Shaping a minibinder against a nuclear transport factor 2 family protein

A phenylalanine stands out at this site, set in a loop between another phenylalanine and an arginine, next to strands of mixed greasy and polar residues. The target was a nuclear transport factor 2 family protein from Hyphomicrobiales, or possibly one domain of it. All structures here were modeled, so every effect on binding is a prediction rather than a measurement.

Target: MQTDDTIEMSKNIPADLPNVIRNFVLRTNAGDSAGVLECFTSDAILSDGDQKYQGRAELAAWDRNDNVGVQSQLTITTWAVFFRGYRIAVKVAGNGFTGTGEMNFQLLDGKIALLSISEANVN

Starting binder, 91 residues: SFLEELEKLAEQLKEAAEKGEDEASVEALQRMIEVASKQDNSVSRIVVQIIRELLDQAQNGDDEYRRDLEDFIEFLKSLISILEWPEQKSQ

Backbone model:
């Protein structure tokens, strides 16, 4: 069952983004924690604010505490290519953080090796 | 250590890029790829891949080289900051 927000989010996922980034967003929004974790390399590093998560167990904890586990819904608003990486502005809704943020993806062999997340709280 | 060597080379690269010294920036990139290639992790492999592309641009006289080099220096600042964060250990 899709809502208007879900339909709009589908339309806002650019076809030119790498499949793994598109899947990260889609699987987060679908509540698919296992699928979200499969987007990452086994030793991937995730930075969220001043906290670092490395490897599958720590990423699973991040997903449970700050992502799928708090029903995060992500909408890509703008994006730019950064030399083999992608800088993505996202609108976040759900039962955790609500607001806007920036996600910077670095990919290795079609998977996320480094993901840096920051909030766009200062304007 | 890898992080210490990466930080030193990133400073050398930044200084060379600010002065427009392409030979010095290429030397710093070559040292950095040597250091990163000894690591066995996803992030170091990304660094190696980016450096290979930058070195190819420099060799071919690609006019995007200096812009891409500046973007890489900014990426390195962010990466070093992330890697410098100490891991918490249970007591």
């Amino acid at each position: 069952m899709q809502t208007d927000d879900t339909i709009e989010m589908s339309k806002n996922i650019p076809a030119d983004l790498p499949n793994v980034i598109r899947n990260f967003v889609l699987r987060t929004n679908a509540g698919d924690s296992a699928g979200v974790l499969e987007c990452f390399t086994s030793d991937a590093i995730l930075s969220d604010g001043d906290q670092k998560y490395q490897g599958r167990a720590e990423l699973a904890a991040w997903d449970r505490n700050d992502n799928v586990g708090v029903q995060s819904q992500l909408t890509i608003t703008t994006w730019a290519v950064f030399f083999r990486g992608y800088r993505i502005a996202v609108k976040v809704a759900g039962n955790g953080f609500t607001g806007t943020g920036e996600m910077n993806f670095q990919l290795l062999d079609g998977k996320i090796a480094l993901l840096s997340i920051s909030e766009a709280n200062v304007n | 250590s890898f992080l210490e060597e990466l930080e030193k080379l990133a400073e050398q690269l930044k200084e060379a890029a600010e002065k427009g010294e392409d030979e010095a920036s290429v030397e710093a990139l070559q040292r950095m790829i040597e250091v990163a290639s000894k690591q066995d992790n996803s992030v170091s492999r990304i660094v190696v891949q980016i450096i290979r592309e930058l070195l190819d641009q420099a060799q071919n006289g690609d006019d995007e080289y200096r812009r891409d080099l500046e973007d890489f220096i900014e990426f390195l600042k962010s990466l070093i900051s992330i890697l410098e964060w100490p891991e918490q250990k249970s007591q």

The binder docked through two helices. On helix 3, Ser42 hydrogen-bonded to target Thr41 and Asp43, Ile46 lay on target Gln106, Leu108 and Ala113, and Ile50 met target Phe83. Helix 4 ran from target Phe83 across Leu114 to Lys52. Each binder mutant was built on, and compared with, the best design so far, called the working design.

Asn41→Asp, Ile46→Gln and Ile82→Met together were predicted to be severely damaging. Loop residue Asn41 had grazed target Asp43, and Ile82 had rested on target Ser47. No reliable pose emerged, so new contacts were unknown, but a polar glutamine may have suited Ile46's largely nonpolar patch poorly.

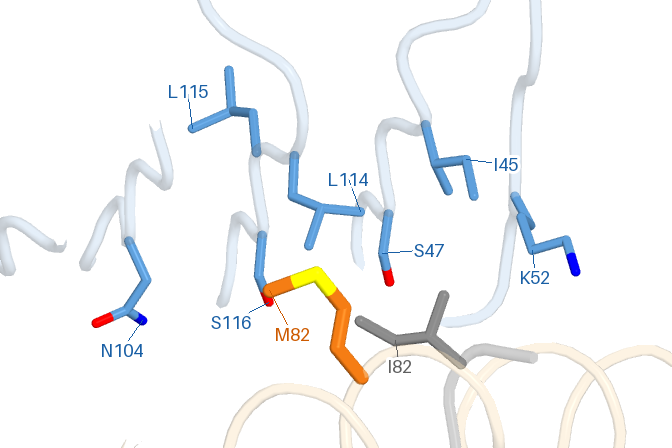
Ile82→Met near target Ile45, Ser47 and Lys52, with the old side chain gray, the new one orange and target residues blue. Throughout, dashed lines are the polar contacts of just the one model drawn; the text goes by what most predictions agree on, which may be fewer bonds.

For Ile46→Gln, Gln49→Lys and Leu79→Gln, the predicted effect was strongly negative, again without a trustworthy pose. Gln49 on helix 3 had only brushed target Arg84 and Leu108, and Leu79 on helix 4 had brushed target Leu114. The shared Gln46 pointed to a need for nonpolar packing there.

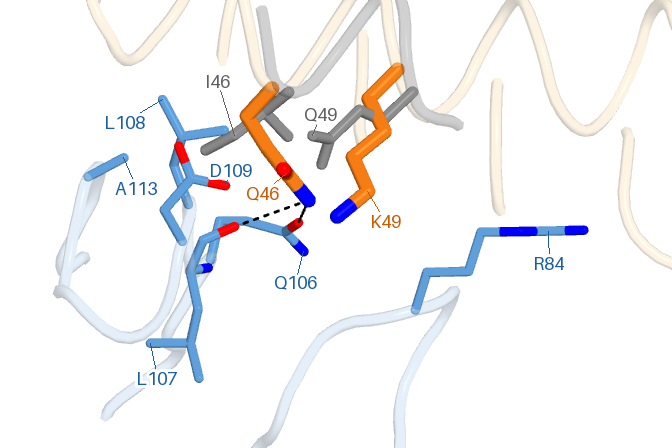
Ile46→Gln and Gln49→Lys near target Arg84, Gln106 and Leu108.

Ser42→Pro, Ile46→Val and Asp68→Pro were predicted to be damaging. Pro42 lay against target Asp43 and Ile45 but lost serine's hydrogen bonds, having neither a hydroxyl nor a backbone NH. Val46 no longer reached target Ala113. Pro68 kept contact with target Phe83, though it may have strained helix 4.

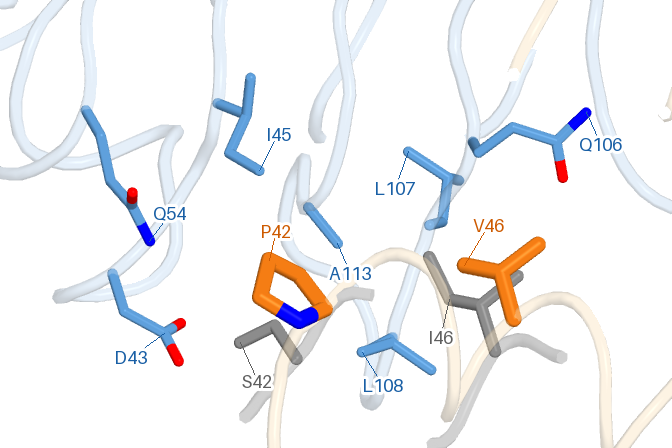
Ser42→Pro and Ile46→Val near target Asp43, Ile45 and Leu108.

Glu53→Arg, Phe75→Tyr and Leu83→Glu had a large negative predicted effect and gave no dependable pose. Binder Glu53 had formed a salt bridge with target Arg84, so reversing its charge plausibly caused repulsion. The helix 4 mutations added polarity where Phe75 had covered target Gln106 and Leu114, and where Leu83 had skimmed target Ile45 and Lys52.

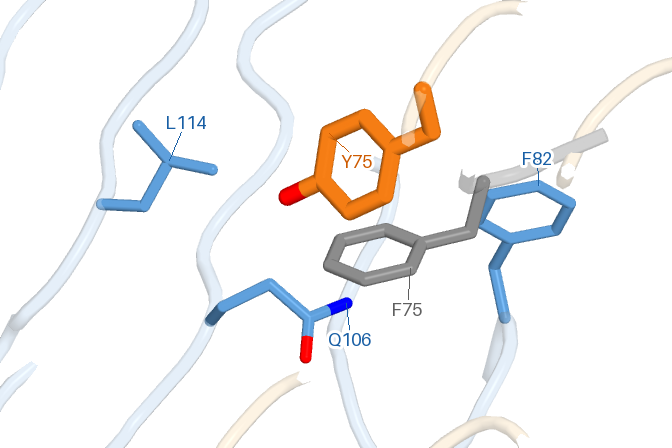
Phe75→Tyr near target Phe82, Gln106 and Leu114.

Ile46→Val, Gln49→Glu and Asp71→Glu were predicted to be advantageous, and this mutant became the working design. The longer Glu71 on helix 4 reached target Phe83 as well as Phe82. Val46 retained only target Leu108, while Glu49 put a negative charge loosely beside target Arg84. Extra reach and complementary charge may both have helped.

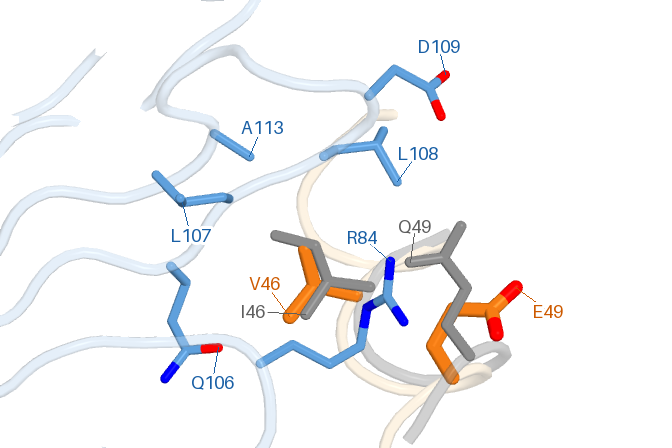
Ile46→Val and Gln49→Glu near target Arg84, Gln106 and Leu108.

The predicted effect of Ser42→Leu, Pro86→Arg and Glu87→Ser was sharply negative. Leu42 traded the hydrogen bonds to target Thr41 and Asp43 for packing on target Ile45 and Ala113. The pose shifted, and binder Arg45 lost target Leu108 and Asp109. On helix 4, Arg86 made only glancing contact, and Ser87 removed a like charge near target Glu58, evidently without compensating.

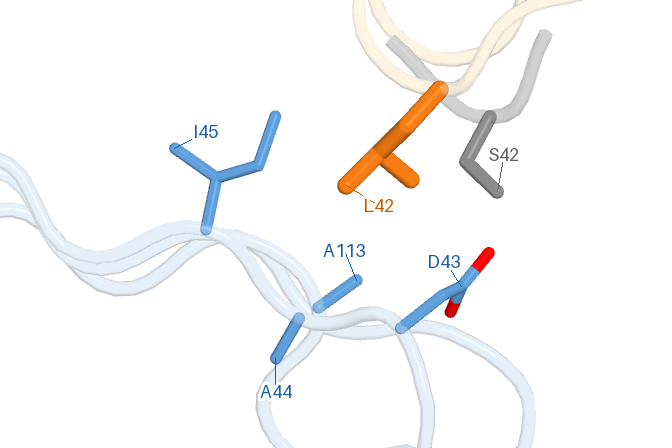
Ser42→Leu near target Asp43, Ile45 and Ala113, with the old binder laid onto the new pose.

Phe75→Met, Leu83→Ala and Glu87→Thr were predicted to be highly damaging. Met75 still met target Gln106 and Leu114 but lost target Phe82, and neither Ala83 nor Thr87 held a lasting contact. A flexible methionine may have been a poor substitute for a flat ring, though these small contact changes hardly explained so large a drop.

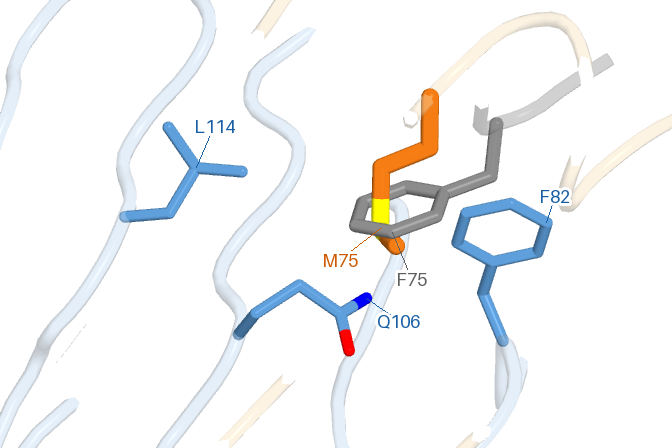
Phe75→Met near target Phe82, Gln106 and Leu114.

With Glu49→Gln, Pro86→Leu and Gln88→Gly, the predicted effect was positive, and all three entered the working design. Pro86 had scarcely reached target Lys52, whereas Leu86 settled across target Ile45, Lys52, Tyr53 and Gln54. Binder Trp85 also gained packing on that lysine. Gln49 stayed peripheral and Gly88 gave up a faint contact with target Gln51, making the leucine's nonpolar coverage the likeliest contributor.

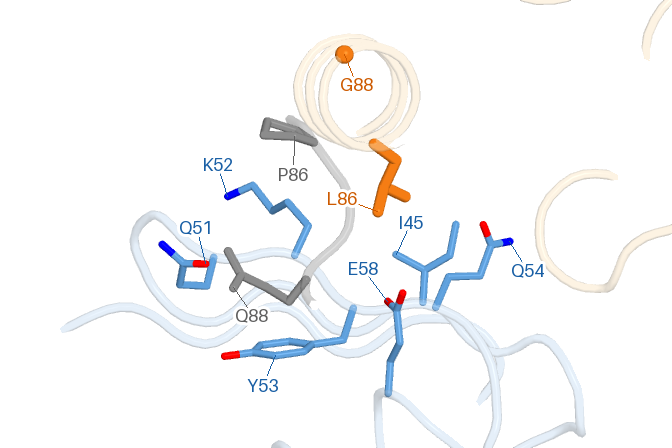
Pro86→Leu and Gln88→Gly near target Ile45, Lys52, Tyr53 and Gln54.

Gln49→Asp, Gln57→Trp and Glu71→Ile were predicted to be tolerated, leaving the working design unchanged. Asp49 only skirted target Arg84, perhaps being too short to pair with it. Trp57 on helix 3 gained a marginal contact with target Phe83, and Ile71 sat more firmly on target Phe82, without net benefit.

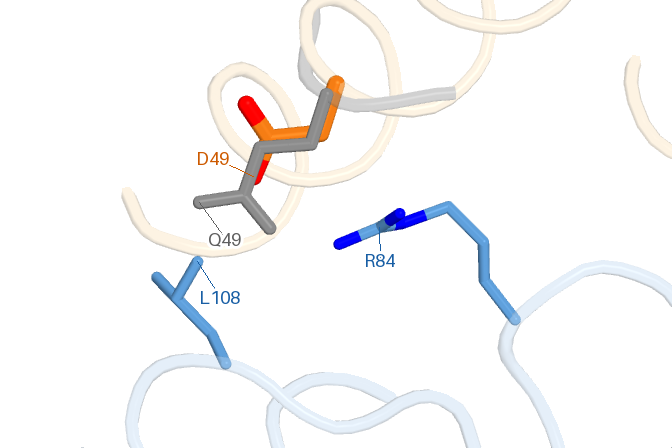
Gln49→Asp near target Arg84 and Leu108.

Arg45→Asn, Phe75→Pro and Leu86→Phe produced a strongly negative predicted effect. Asn45 and Phe86 kept their predecessors' partners, but Pro75 left target Gln106 and Leu114 for Phe82 and Phe83. Binder Ile82 and Trp85 also lost contacts, consistent with proline distorting helix 4.

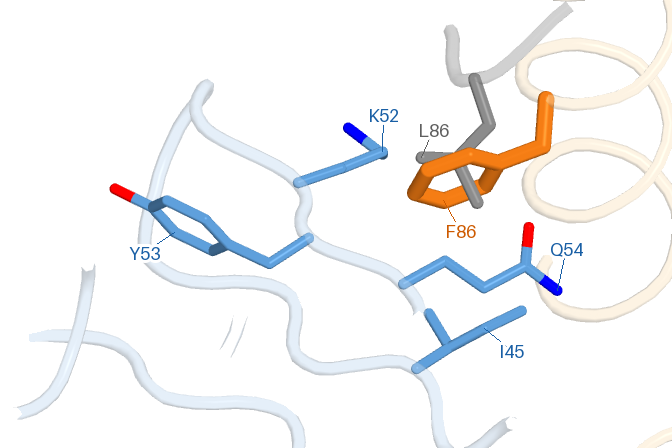
Leu86→Phe near target Ile45, Lys52, Tyr53 and Gln54.

The predicted effect was neutral for Gln49→Arg, Glu74→Pro and Trp85→Glu, so they were not kept. Arg49 hydrogen-bonded to target Gln106 and the Leu107 backbone, perhaps offsetting its repulsion from target Arg84. Glu85 exchanged tryptophan's hydrogen bond to the target Asp50 backbone for a salt bridge with target Lys52. Position 74 stayed off the interface.

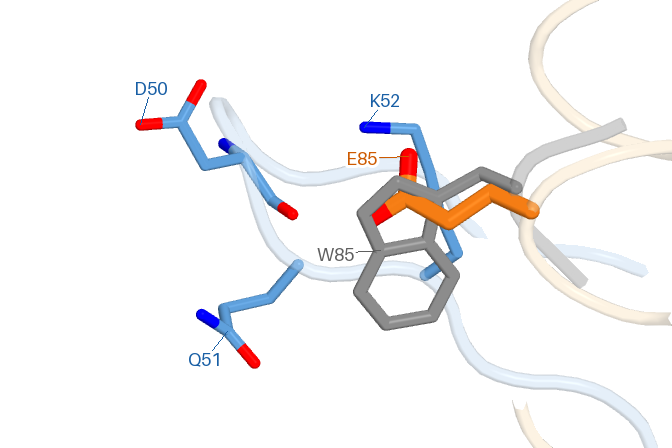
Trp85→Glu near target Asp50, Gln51 and Lys52.

Arg31→Gln, Arg45→Lys and Trp85→Glu were predicted to be tolerated, with no gain to carry forward. Position 31 on helix 2 had no stable target contact, and Lys45 lay along target Leu108 as arginine had. Glu85 again paired with target Lys52, apparently a fair trade for tryptophan's contacts.

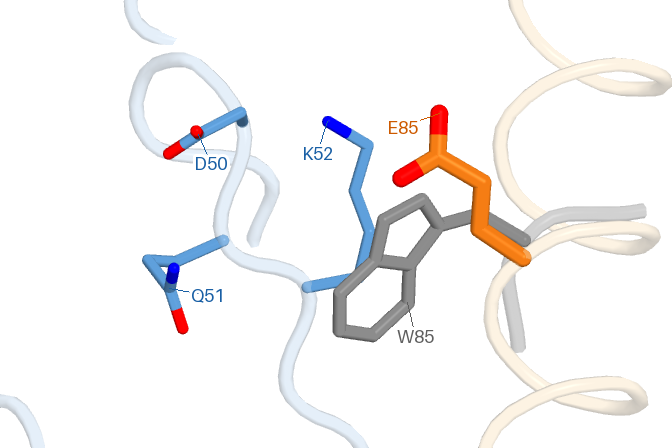
Trp85→Glu beside target Asp50, Gln51 and Lys52.

Gln49→Glu, Glu53→Asp and Glu64→Ser had a positive predicted effect and joined the working design. Where glutamine had hovered, Glu49 now packed against target Arg84 and formed a salt bridge, while the shorter Asp53 preserved its own. Val46 gained packing on target Leu108, and position 64 remained out of contact. The two acids, a helical turn apart, probably complemented the arginine together.

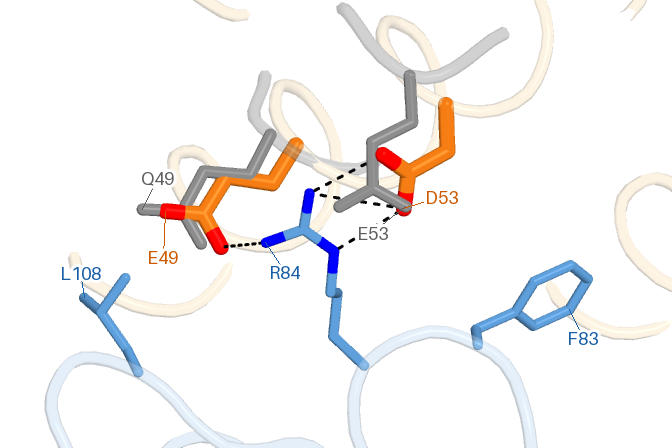
Gln49→Glu and Glu53→Asp near target Phe83, Arg84 and Leu108.

Asn41→Gly, Ser42→His and Asp68→Glu were predicted to be very damaging. His42 kept hydrogen bonds to target Asp43 and reached target Leu108, but lost the bond to target Thr41, as proline and leucine had. Gly41 stayed peripheral and Glu68 leaned further onto target Phe83. Serine's small hydroxyl seemed hard to replace, although it was never mutated alone.

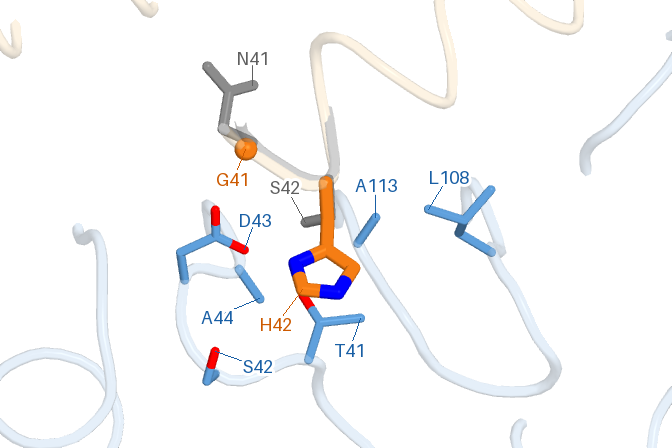
Ser42→His and Asn41→Gly near target Thr41, Asp43 and Leu108.

Ala28→Val, Glu71→Gln and Trp85→Glu left the prediction essentially unchanged and were set aside. Position 28 on helix 2 stayed clear of the target, and Glu85 repeated its salt bridge to target Lys52. Gln71 covered target Phe82 and Phe83 just as glutamate had, suggesting that reach mattered more than charge.

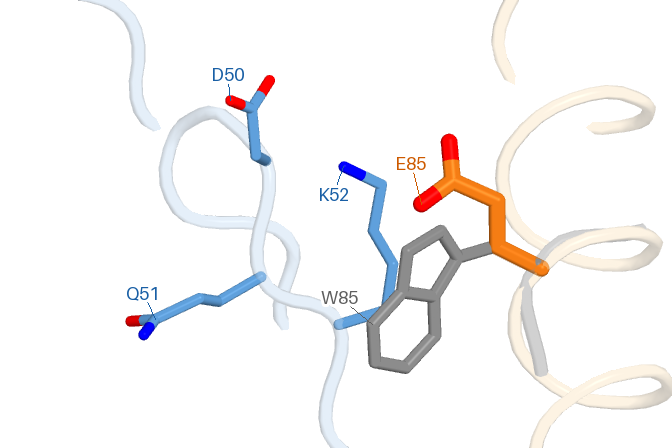
Trp85→Glu alongside target Asp50, Gln51 and Lys52.

Asn41→Asp, Ile82→Met and Leu86→Phe were predicted to be tolerated but did not displace the working design. Asp41 still grazed target Asp43, Met82 added target Leu114, and Phe86 covered leucine's patch, while binder Trp85 and Lys89 lost hydrogen bonds to the target backbone. This tolerance cast further suspicion on Gln46 and Pro75 in the earlier mutants that shared these mutations.

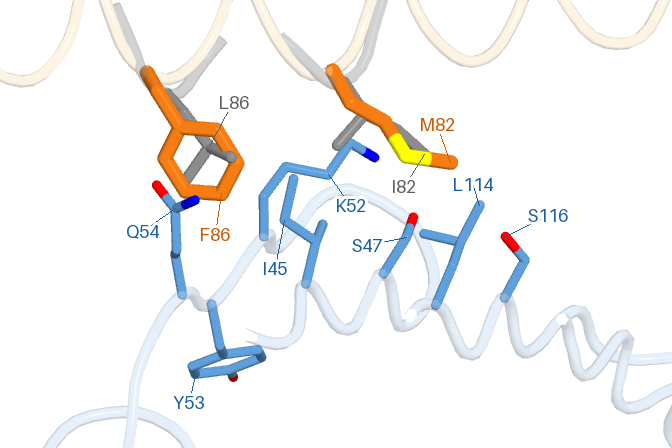
Leu86→Phe and Ile82→Met near target Ile45, Lys52, Tyr53 and Leu114.

The best design overall carried Ile46→Val, Gln49→Glu, Glu53→Asp, Glu64→Ser, Asp71→Glu, Pro86→Leu and Gln88→Gly. It was predicted to be far better than the start, with a confidently modeled interface.

Final binder: SFLEELEKLAEQLKEAAEKGEDEASVEALQRMIEVASKQDNSVSRVVVEIIRDLLDQAQNGDDSYRRDLEEFIEFLKSLISILEWLEGKSQ

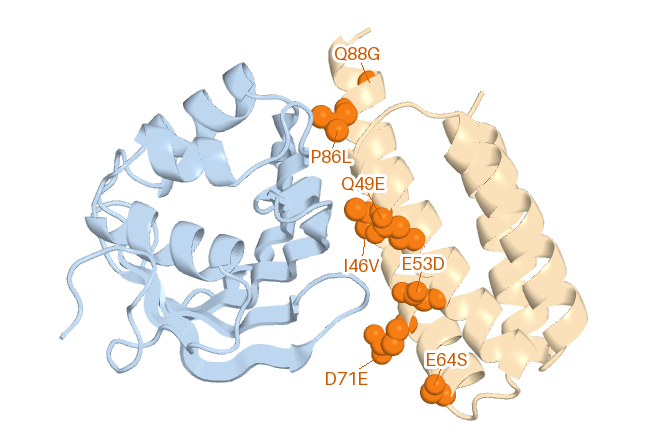
The whole final complex, with the target pale blue, the binder pale orange and side chains that differ from the start as orange spheres.

On binder helix 3, the predictions favored serine at 42 to hydrogen-bond with target Thr41 and Asp43, a branched nonpolar residue at 46 against target Leu108, and acids at 49 and 53 around target Arg84. On helix 4, they favored a side chain at 71 that could reach target Phe82 and Phe83, phenylalanine at 75 over target Gln106 and Leu114, and leucine or phenylalanine at 86 across target Ile45, Lys52, Tyr53 and Gln54. Position 85 accepted either tryptophan or glutamate beside target Lys52.

The predictions argued against replacing binder Ser42 or Phe75, making position 46 polar, or putting a positive charge at 53. Because mutations always came in groups, each of these preferences remained an inference.